# Reshaping a minibinder against a DinB-like protein

The target is a DinB-like domain-containing protein from the Terrabacteria group.

Target sequence: MTDPLPSPELSQWAQTWEQTRRLTYDLLHALPYPVMNFSPHPEFGTLIRQLRHAAEMQERYIAAIRSGRMEVRAQPRQRGLEQSKENLEAYMRHLDQDLLDALRGLTPDQLGGRIEWGKTALTLRQHLMRLLQHETLHHGMWVFYAKIADLPLPPSWQETWERI

Starting binder sequence: MIKASAEVKSKDSGIVVKIESGWVDKEAKLVIAQKREGDILVWIFLNKGEVSVVAYNKKTRKYEEVGINEGDYDTEKYSARVRIEED

In silico complex, binder last:
């Protein structure tokens, strides 16, 4: 499927990311568009806007792997991603591939390297952990979205999140 | 203001869900009604004037959009009748 990553640590991280993102794909595939357009409160976006946000954040995490600097406060791009589940999925799959490409370009020593985050910095290792945390945080929010409207989650989500 | 009702019948089980919302702001974006009969759950979603009716079967664990706005609908798994009143 893919060339090996530069280290066992990166391979384990990537496997965990794939498992985490697979839940996101399962959700996107399971819920019809009217459900994806549900919003629990005017101050929150729709579920599909939440998924678009998670994807655009991943794009910035990937760019920072290459540049050494994380862009934390960017405006969303208007690319029709909230209007088409198919466009959103294609974008997310492109990002997953680009993430792997960025990781393949690293040496093991670069995991301790510096990524600027505004007034502070993270190691690349910490940066990657934060990407996982961000996706997982959003999974928690999306469980909440579903619970408010008594919307059953797909089987993979019930097994992963609702039993804990 | 808008009010929506639906009658959704599961072809697999014969279960019928009759559901009706109250009067709501037509421009709102929310779930305006939800109801369960046995293994069949039904929601009416409103999105800035558009009414969508969604069904879920607890046995198959699958969603299906069964109607959009006023009309009579026939899908693989459901038949549905959606009616809309505007004030």

All structures and binding outcomes here are predictions from a modeled interface, not measurements.

## The aromatic center and its neighbors

Following p.Phe45His/p.Arg61Val, the binder is predicted to hold the target far less tightly than the starting design, our initial parent sequence. Binder Phe45 lies against target Pro34, Val35 and Phe38, while binder Arg61 rests on target Pro155 and hydrogen-bonds to target Gln158. The candidate has no reliable placement. Histidine may be too polar for that greasy patch, though valine also lacks arginine's reach.

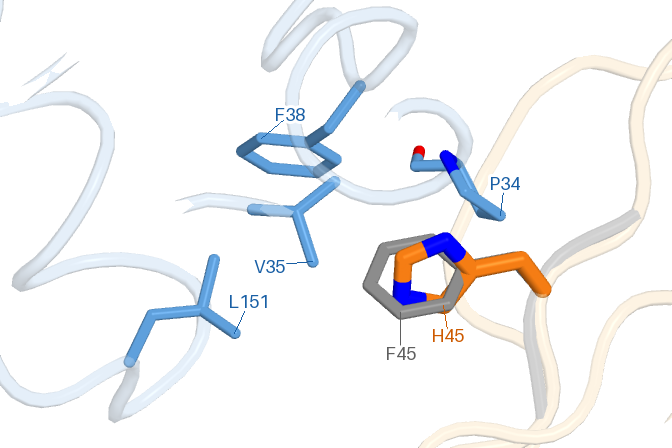
The p.Phe45His site, overlaid on the parent pose, with the old side chain gray, the new one orange, and target Pro34, Val35, Phe38 and Leu151 blue. Each close-up shows one of several predicted models, with close polar atoms joined by dashes; the discussion ignores those that don't recur across predictions.

The candidate carrying p.Trp43Tyr/p.Tyr56Arg falls far below the parent sequence in predicted binding. Both original rings touch target Pro152, and binder Trp43 also meets target Leu151 and hydrogen-bonds to the backbone of target Ala149. No convincing complex emerges, perhaps because a smaller ring and a charged chain cover this nonpolar surface poorly.

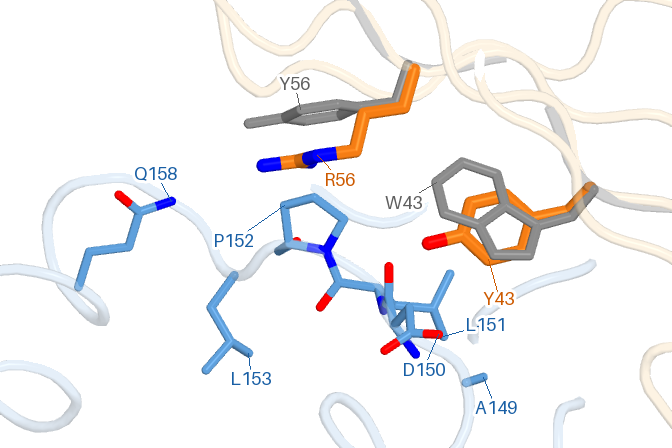
Substitutions p.Trp43Tyr/p.Tyr56Arg, overlaid on the parent pose near target Ala149, Leu151 and Pro152.

Given p.Val31Ala/p.Asn47Asp/p.Arg61Phe/p.Glu65Leu, the model expects diminished binding. Binder Ala31 and Leu65 retain their predecessors' contacts, and binder Asp47 and Lys29 gain hydrogen bonds to target Asn37. However, binder Phe61 cannot hydrogen-bond to target Gln158, and binder Val54 loses target Pro34. Those losses may outweigh the gains.

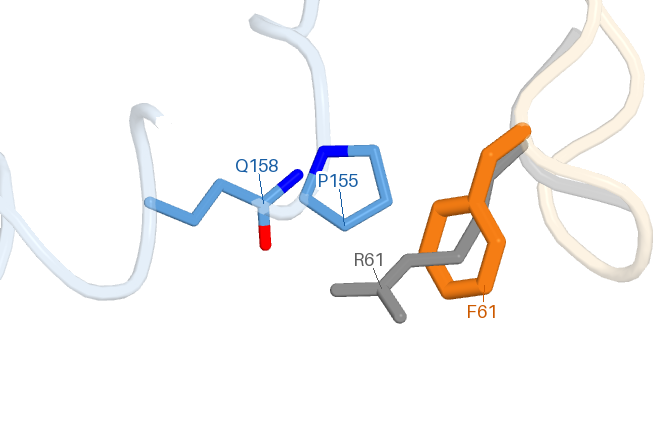
The p.Arg61Phe substitution beside target Pro155 and Gln158.

For p.Lys29Gln/p.Phe45Tyr, predicted binding is sharply down. In the parent sequence, Lys29 reaches from a loop to target Asn37, and Phe45 sits on the hydrophobic patch around target Val35. The candidate cannot be placed with confidence. I suspect the cost of burying tyrosine's hydroxyl, but the loop substitution could contribute.

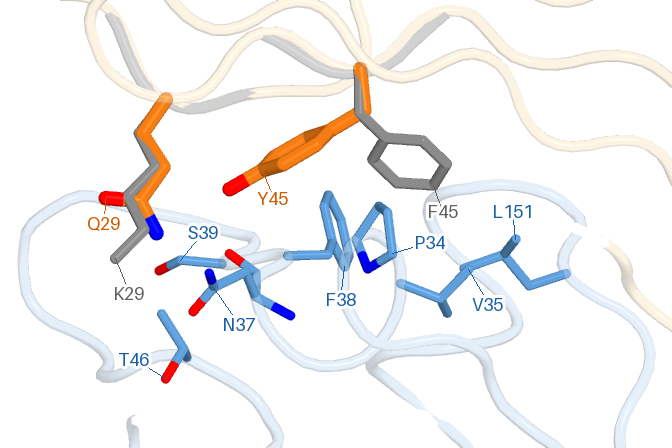
Substitutions p.Lys29Gln/p.Phe45Tyr, overlaid on the parent pose near target Pro34, Val35, Asn37 and Phe38.

According to the structural model, p.Val54His/p.Arg61Lys/p.Glu65Met greatly decreases binding. Binder Val54 originally fits against target Pro32, Pro34 and Val35, with binder Glu65 also on that Pro34. A larger, polar histidine plausibly crowds this spot, although without a dependable complex I cannot separate the three substitutions.

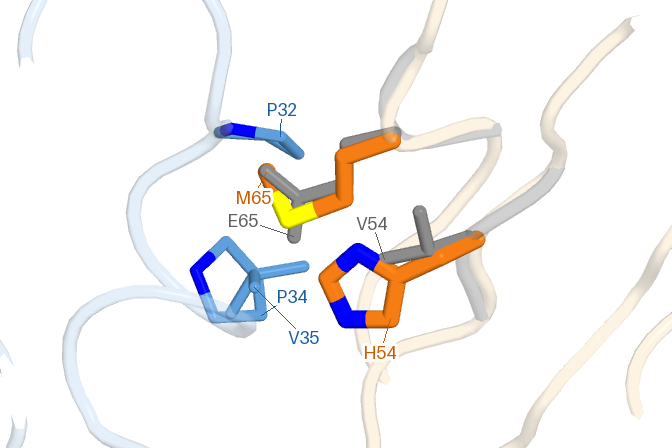
Substitutions p.Val54His/p.Glu65Met, overlaid on the parent pose near target Pro32, Pro34 and Val35.

## Around target Asp150 and the flanking prolines

With p.Gln34Arg/p.Leu41Ile, the binder is expected to bind about as tightly as the parent sequence. Binder Arg34 replaces a hydrogen bond to target Asp150 with a salt bridge and packing, while binder Ile41 touches target Pro152 as leucine did. The charge pair may only repay the cost of shedding water. Neither substitution is kept.

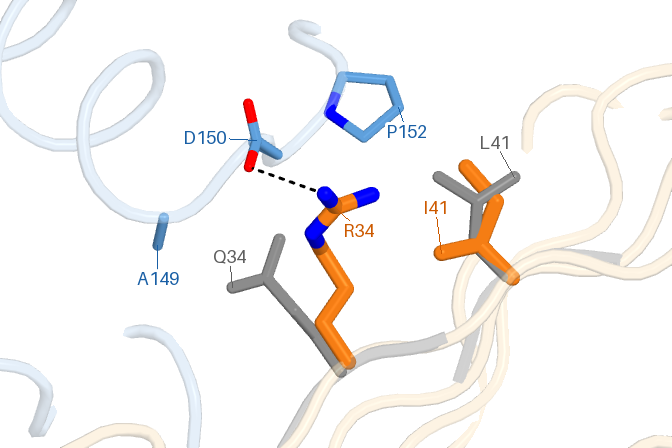
Substitutions p.Gln34Arg/p.Leu41Ile beside target Ala149, Asp150 and Pro152.

A candidate bearing p.Trp43Tyr/p.Phe45Tyr/p.Val54Pro underperforms the parent sequence by a wide margin in modeled binding. Its binding mode is unresolved. Both tyrosines recur from earlier losing candidates, altering the rings that cover target Leu151 and Phe38. Proline also removes a backbone hydrogen-bond donor, which could distort the binder strand facing target Val35.

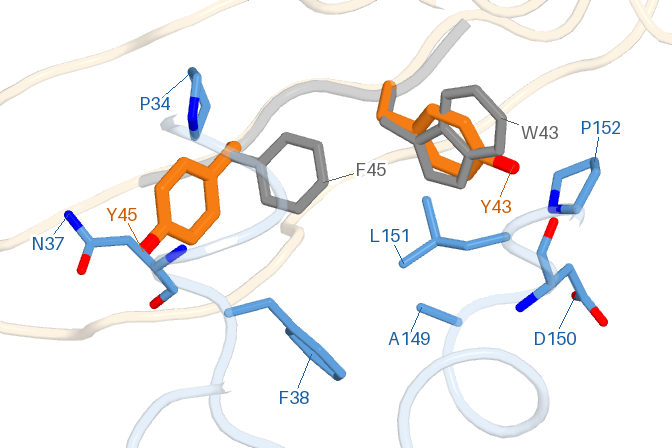
Substitutions p.Trp43Tyr/p.Phe45Tyr, overlaid on the parent pose near target Pro34, Phe38, Ala149 and Pro152.

Given p.Leu41Arg/p.Trp43Arg/p.Asn47Asp/p.Arg61Met, expected binding is greatly diminished. There is no trustworthy complex to inspect, but binder Leu41 and Trp43 previously shared target Pro152. Two neighboring arginines may repel each other while sacrificing the broad indole surface, and binder Met61 is a poor hydrogen-bond partner for target Gln158.

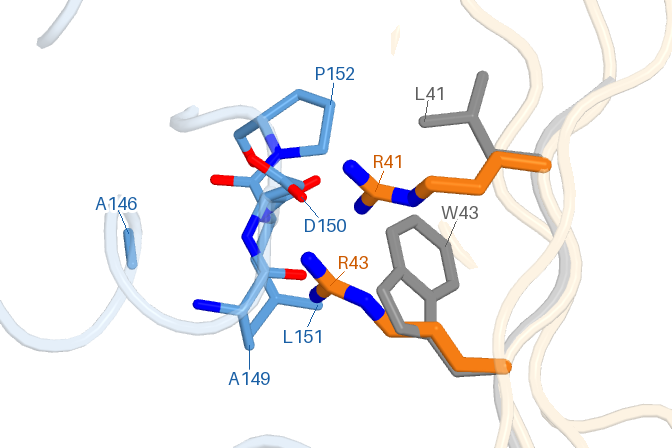
Substitutions p.Leu41Arg/p.Trp43Arg, overlaid on the parent pose near target Ala149, Asp150, Leu151 and Pro152.

The call for p.Leu30Ser/p.Leu41Arg/p.Glu65Leu is that predicted binding is up, and this becomes the parent sequence. Binder Arg41 trades packing on target Pro152 for a hydrogen bond to the backbone of target Asp150, against which binder Gln34 now packs. Binder Leu65 offers target Pro34 a nonpolar partner, though binder Val54 loses that proline. Binder position 30 makes no lasting contact either way. Since Arg41 and Leu65 each appeared in a losing candidate, the accompanying substitutions seem to matter.

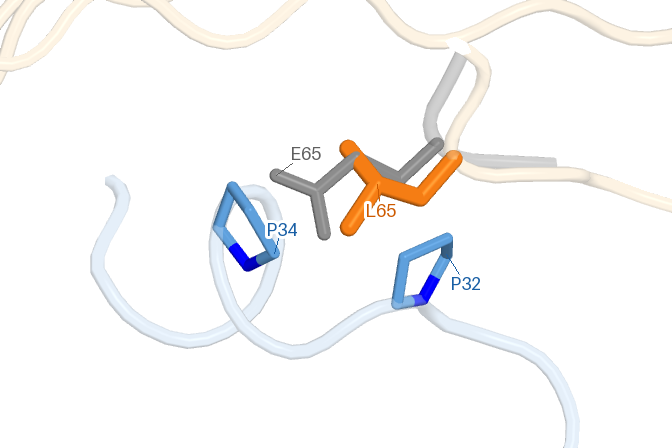
The p.Glu65Leu substitution beside target Pro32 and Pro34.

In the structural model, p.Gln34Val/p.Arg61Gln increases binding, and both substitutions carry forward. In the parent sequence Arg61 only touches target Pro155; glutamine keeps that contact and restores the hydrogen bond to target Gln158. Binder Val34 gives up glutamine's hydrogen bond and merely grazes target Asp150, while binder Arg41 gains a salt bridge there and packing on target Pro152. Binder Val31 also reaches target Ala149. The smaller valine may give Arg41 room, but either substitution could drive the gain.

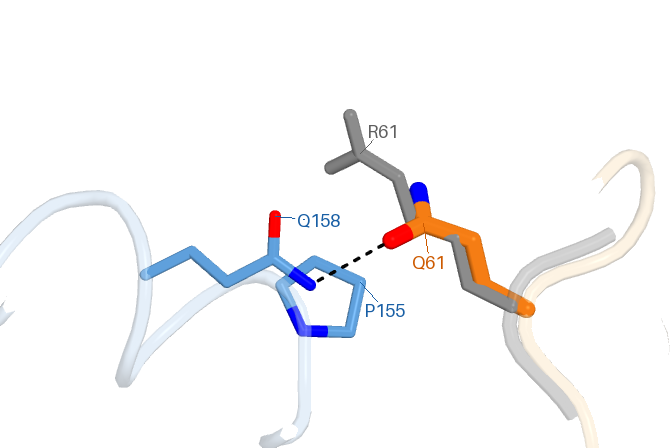
The p.Arg61Gln substitution beside target Pro155 and Gln158.

## The rim and the sheet facing target Pro34 and Phe38

Carrying p.Glu27Ser/p.Ile32Gln, the binder roughly matches the parent sequence in predicted binding, and the pair is set aside. Neither position engages the target steadily before or after, which fits the result. Binder Phe45 loses its contact with target Phe38 at no apparent net cost.

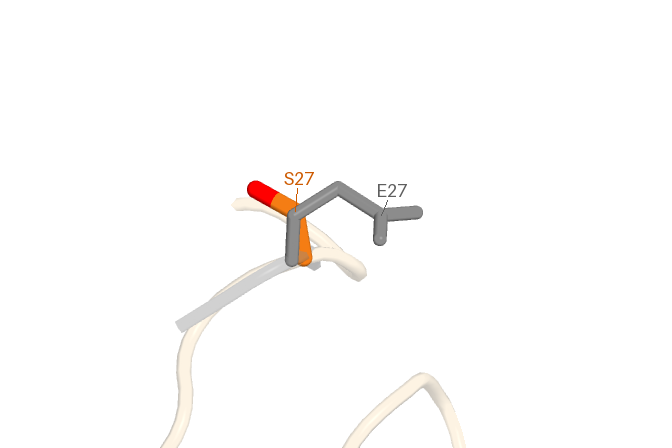
The p.Glu27Ser substitution, with no target residue near enough to draw.

For p.Arg41Glu/p.Phe45Tyr/p.Asn47Gly/p.Leu65Tyr, the model expects severely diminished binding. It finds no secure arrangement, and several causes are plausible. Binder Glu41 would put a negative charge where arginine paired with target Asp150, the tyrosines add bulk and hydroxyls near target Pro34 and Val35, and glycine may loosen the binder strand.

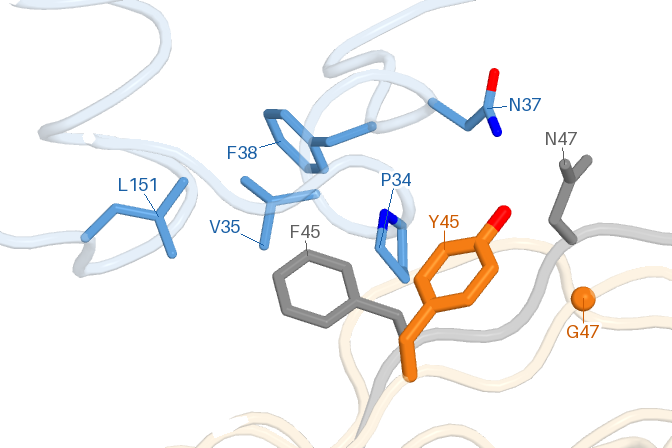
Substitutions p.Phe45Tyr/p.Asn47Gly near target Pro34, Val35, Asn37 and Phe38.

With p.Lys29Ile/p.Arg41Tyr/p.Phe45His/p.Ser52Lys, computed binding is steeply down. The new contacts are uncertain, but binder Tyr41 cannot preserve the salt bridge to target Asp150, and binder His45 again brings polarity to target Val35 and Phe38. Lysine may also be too long where little binder Ser52 meets target Pro34.

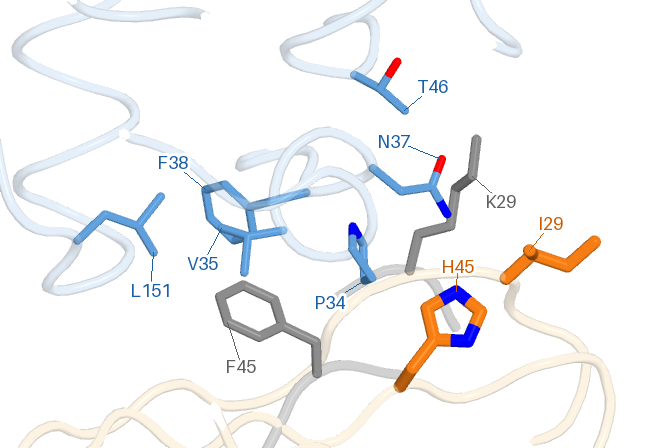
Substitutions p.Lys29Ile/p.Phe45His near target Val35, Asn37, Phe38 and Thr46.

According to the model, p.Lys29Pro/p.Ser52Ala leaves binding essentially unaffected, so the parent sequence stands. Binder Lys29 only brushes target Ser39 and Thr46, so proline probably has little to lose. Binder Ala52 meets target Pro34 as serine did, suggesting that the hydroxyl is dispensable.

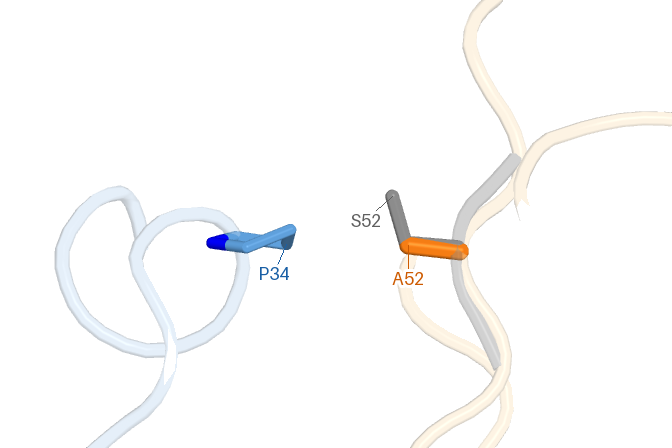
The p.Ser52Ala substitution beside target Pro34.

Following p.Val31Tyr/p.Arg41Ala/p.Tyr56Glu/p.Tyr63Arg, the binder is predicted to bind far less tightly. Binder Tyr63 normally covers target Leu31, Pro32 and Leu151 and hydrogen-bonds to the backbone of target Pro152, on which binder Tyr56 rests. Charged replacements probably suit that surface poorly. Binder Ala41 also forfeits the salt bridge, and binder Tyr31 may crowd target Phe38 and Ala149. No reliable complex is available to distinguish these explanations.

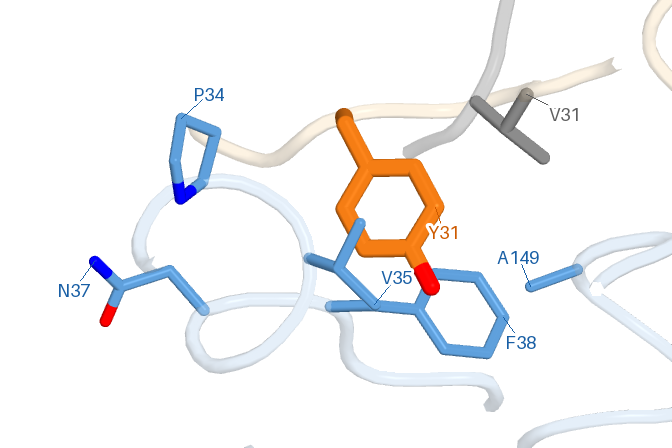
The p.Val31Tyr substitution near target Val35, Phe38 and Ala149.

The candidate with p.Ile32Gln/p.Glu37Ile/p.Leu46Ile/p.Ser52Ala outperforms the parent sequence in predicted binding and replaces it. Binder Gln32 now lies against target Phe38, while binder Val31 releases target Phe38 and Ala149. Binder Ser30 packs against target Ser39 and hydrogen-bonds to its backbone, binder Val34 settles onto target Asp150, and binder Ala52 stays on target Pro34. Yet Gln32 and Ala52 each appeared in a neutral candidate, and binder positions 37 and 46 make no steady contact. Those two may adjust the sheet indirectly; the contacts do not settle the cause.

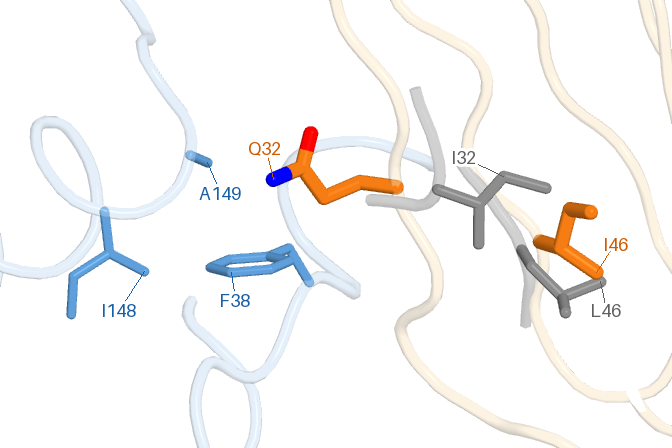
Substitutions p.Ile32Gln/p.Leu46Ile with target Phe38, Ile148 and Ala149.

Given p.Val34Phe/p.Gln61Arg/p.Tyr63Glu/p.Glu64Leu, the model expects much weaker binding. The candidate has no well-defined position on the target. Binder Arg61 was tolerated earlier and binder Glu64 scarcely reaches target Pro32, so I would look first at the lost ring of binder Tyr63, or at phenylalanine crowding target Asp150.

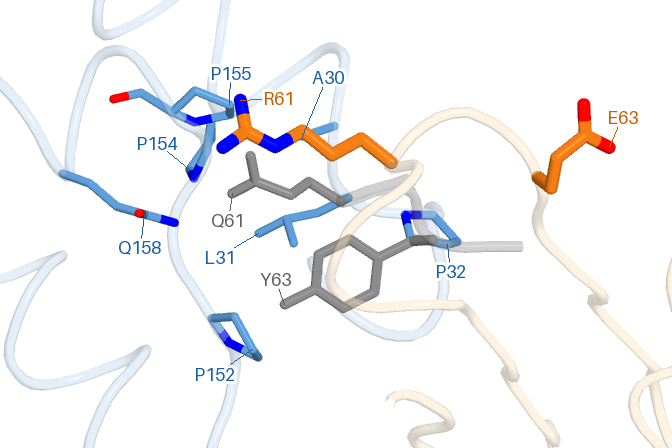
Substitutions p.Gln61Arg/p.Tyr63Glu, overlaid on the parent pose near target Leu31, Pro32, Pro152, Pro155 and Gln158.

## The whole interface

The best design is the candidate produced by p.Ile32Gln/p.Glu37Ile/p.Leu46Ile/p.Ser52Ala, which inherits p.Leu30Ser/p.Leu41Arg/p.Glu65Leu and p.Gln34Val/p.Arg61Gln. Its interface is modeled with confidence, and its predicted binding is far better than that of the starting design.

Final sequence: MIKASAEVKSKDSGIVVKIESGWVDKEAKSVQAVKRIGDIRVWIFINKGEVAVVAYNKKTQKYELVGINEGDYDTEKYSARVRIEED

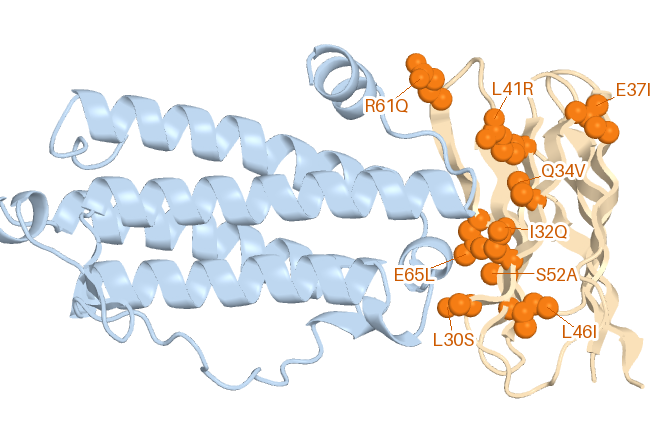
The final complex, with the target pale blue, the binder pale orange and side chains that differ from the start as orange spheres.

The predictions favor a binder sheet with a largely aromatic center. Binder Phe45 and Val54 cover the patch around target Val35, while binder Trp43, Tyr56 and Tyr63 surround target Leu151 and Pro152, with Trp43 and Tyr63 adding hydrogen bonds to the target backbone. Every candidate altering any of these five fares far worse, although none changes one alone.

Around that center, the favored binder has arginine at 41 and a compact valine at 34 for target Asp150, a small residue at 52 and leucine at 65 for target Pro34, and glutamine at 61 to hydrogen-bond with target Gln158. Binder Ser30 and Gln32 extend the rim to target Ser39 and Phe38. The predictions argue against combinations that put charge, extra polarity or proline in the center, and against assuming that an added salt bridge or hydrogen bond is enough to improve a design.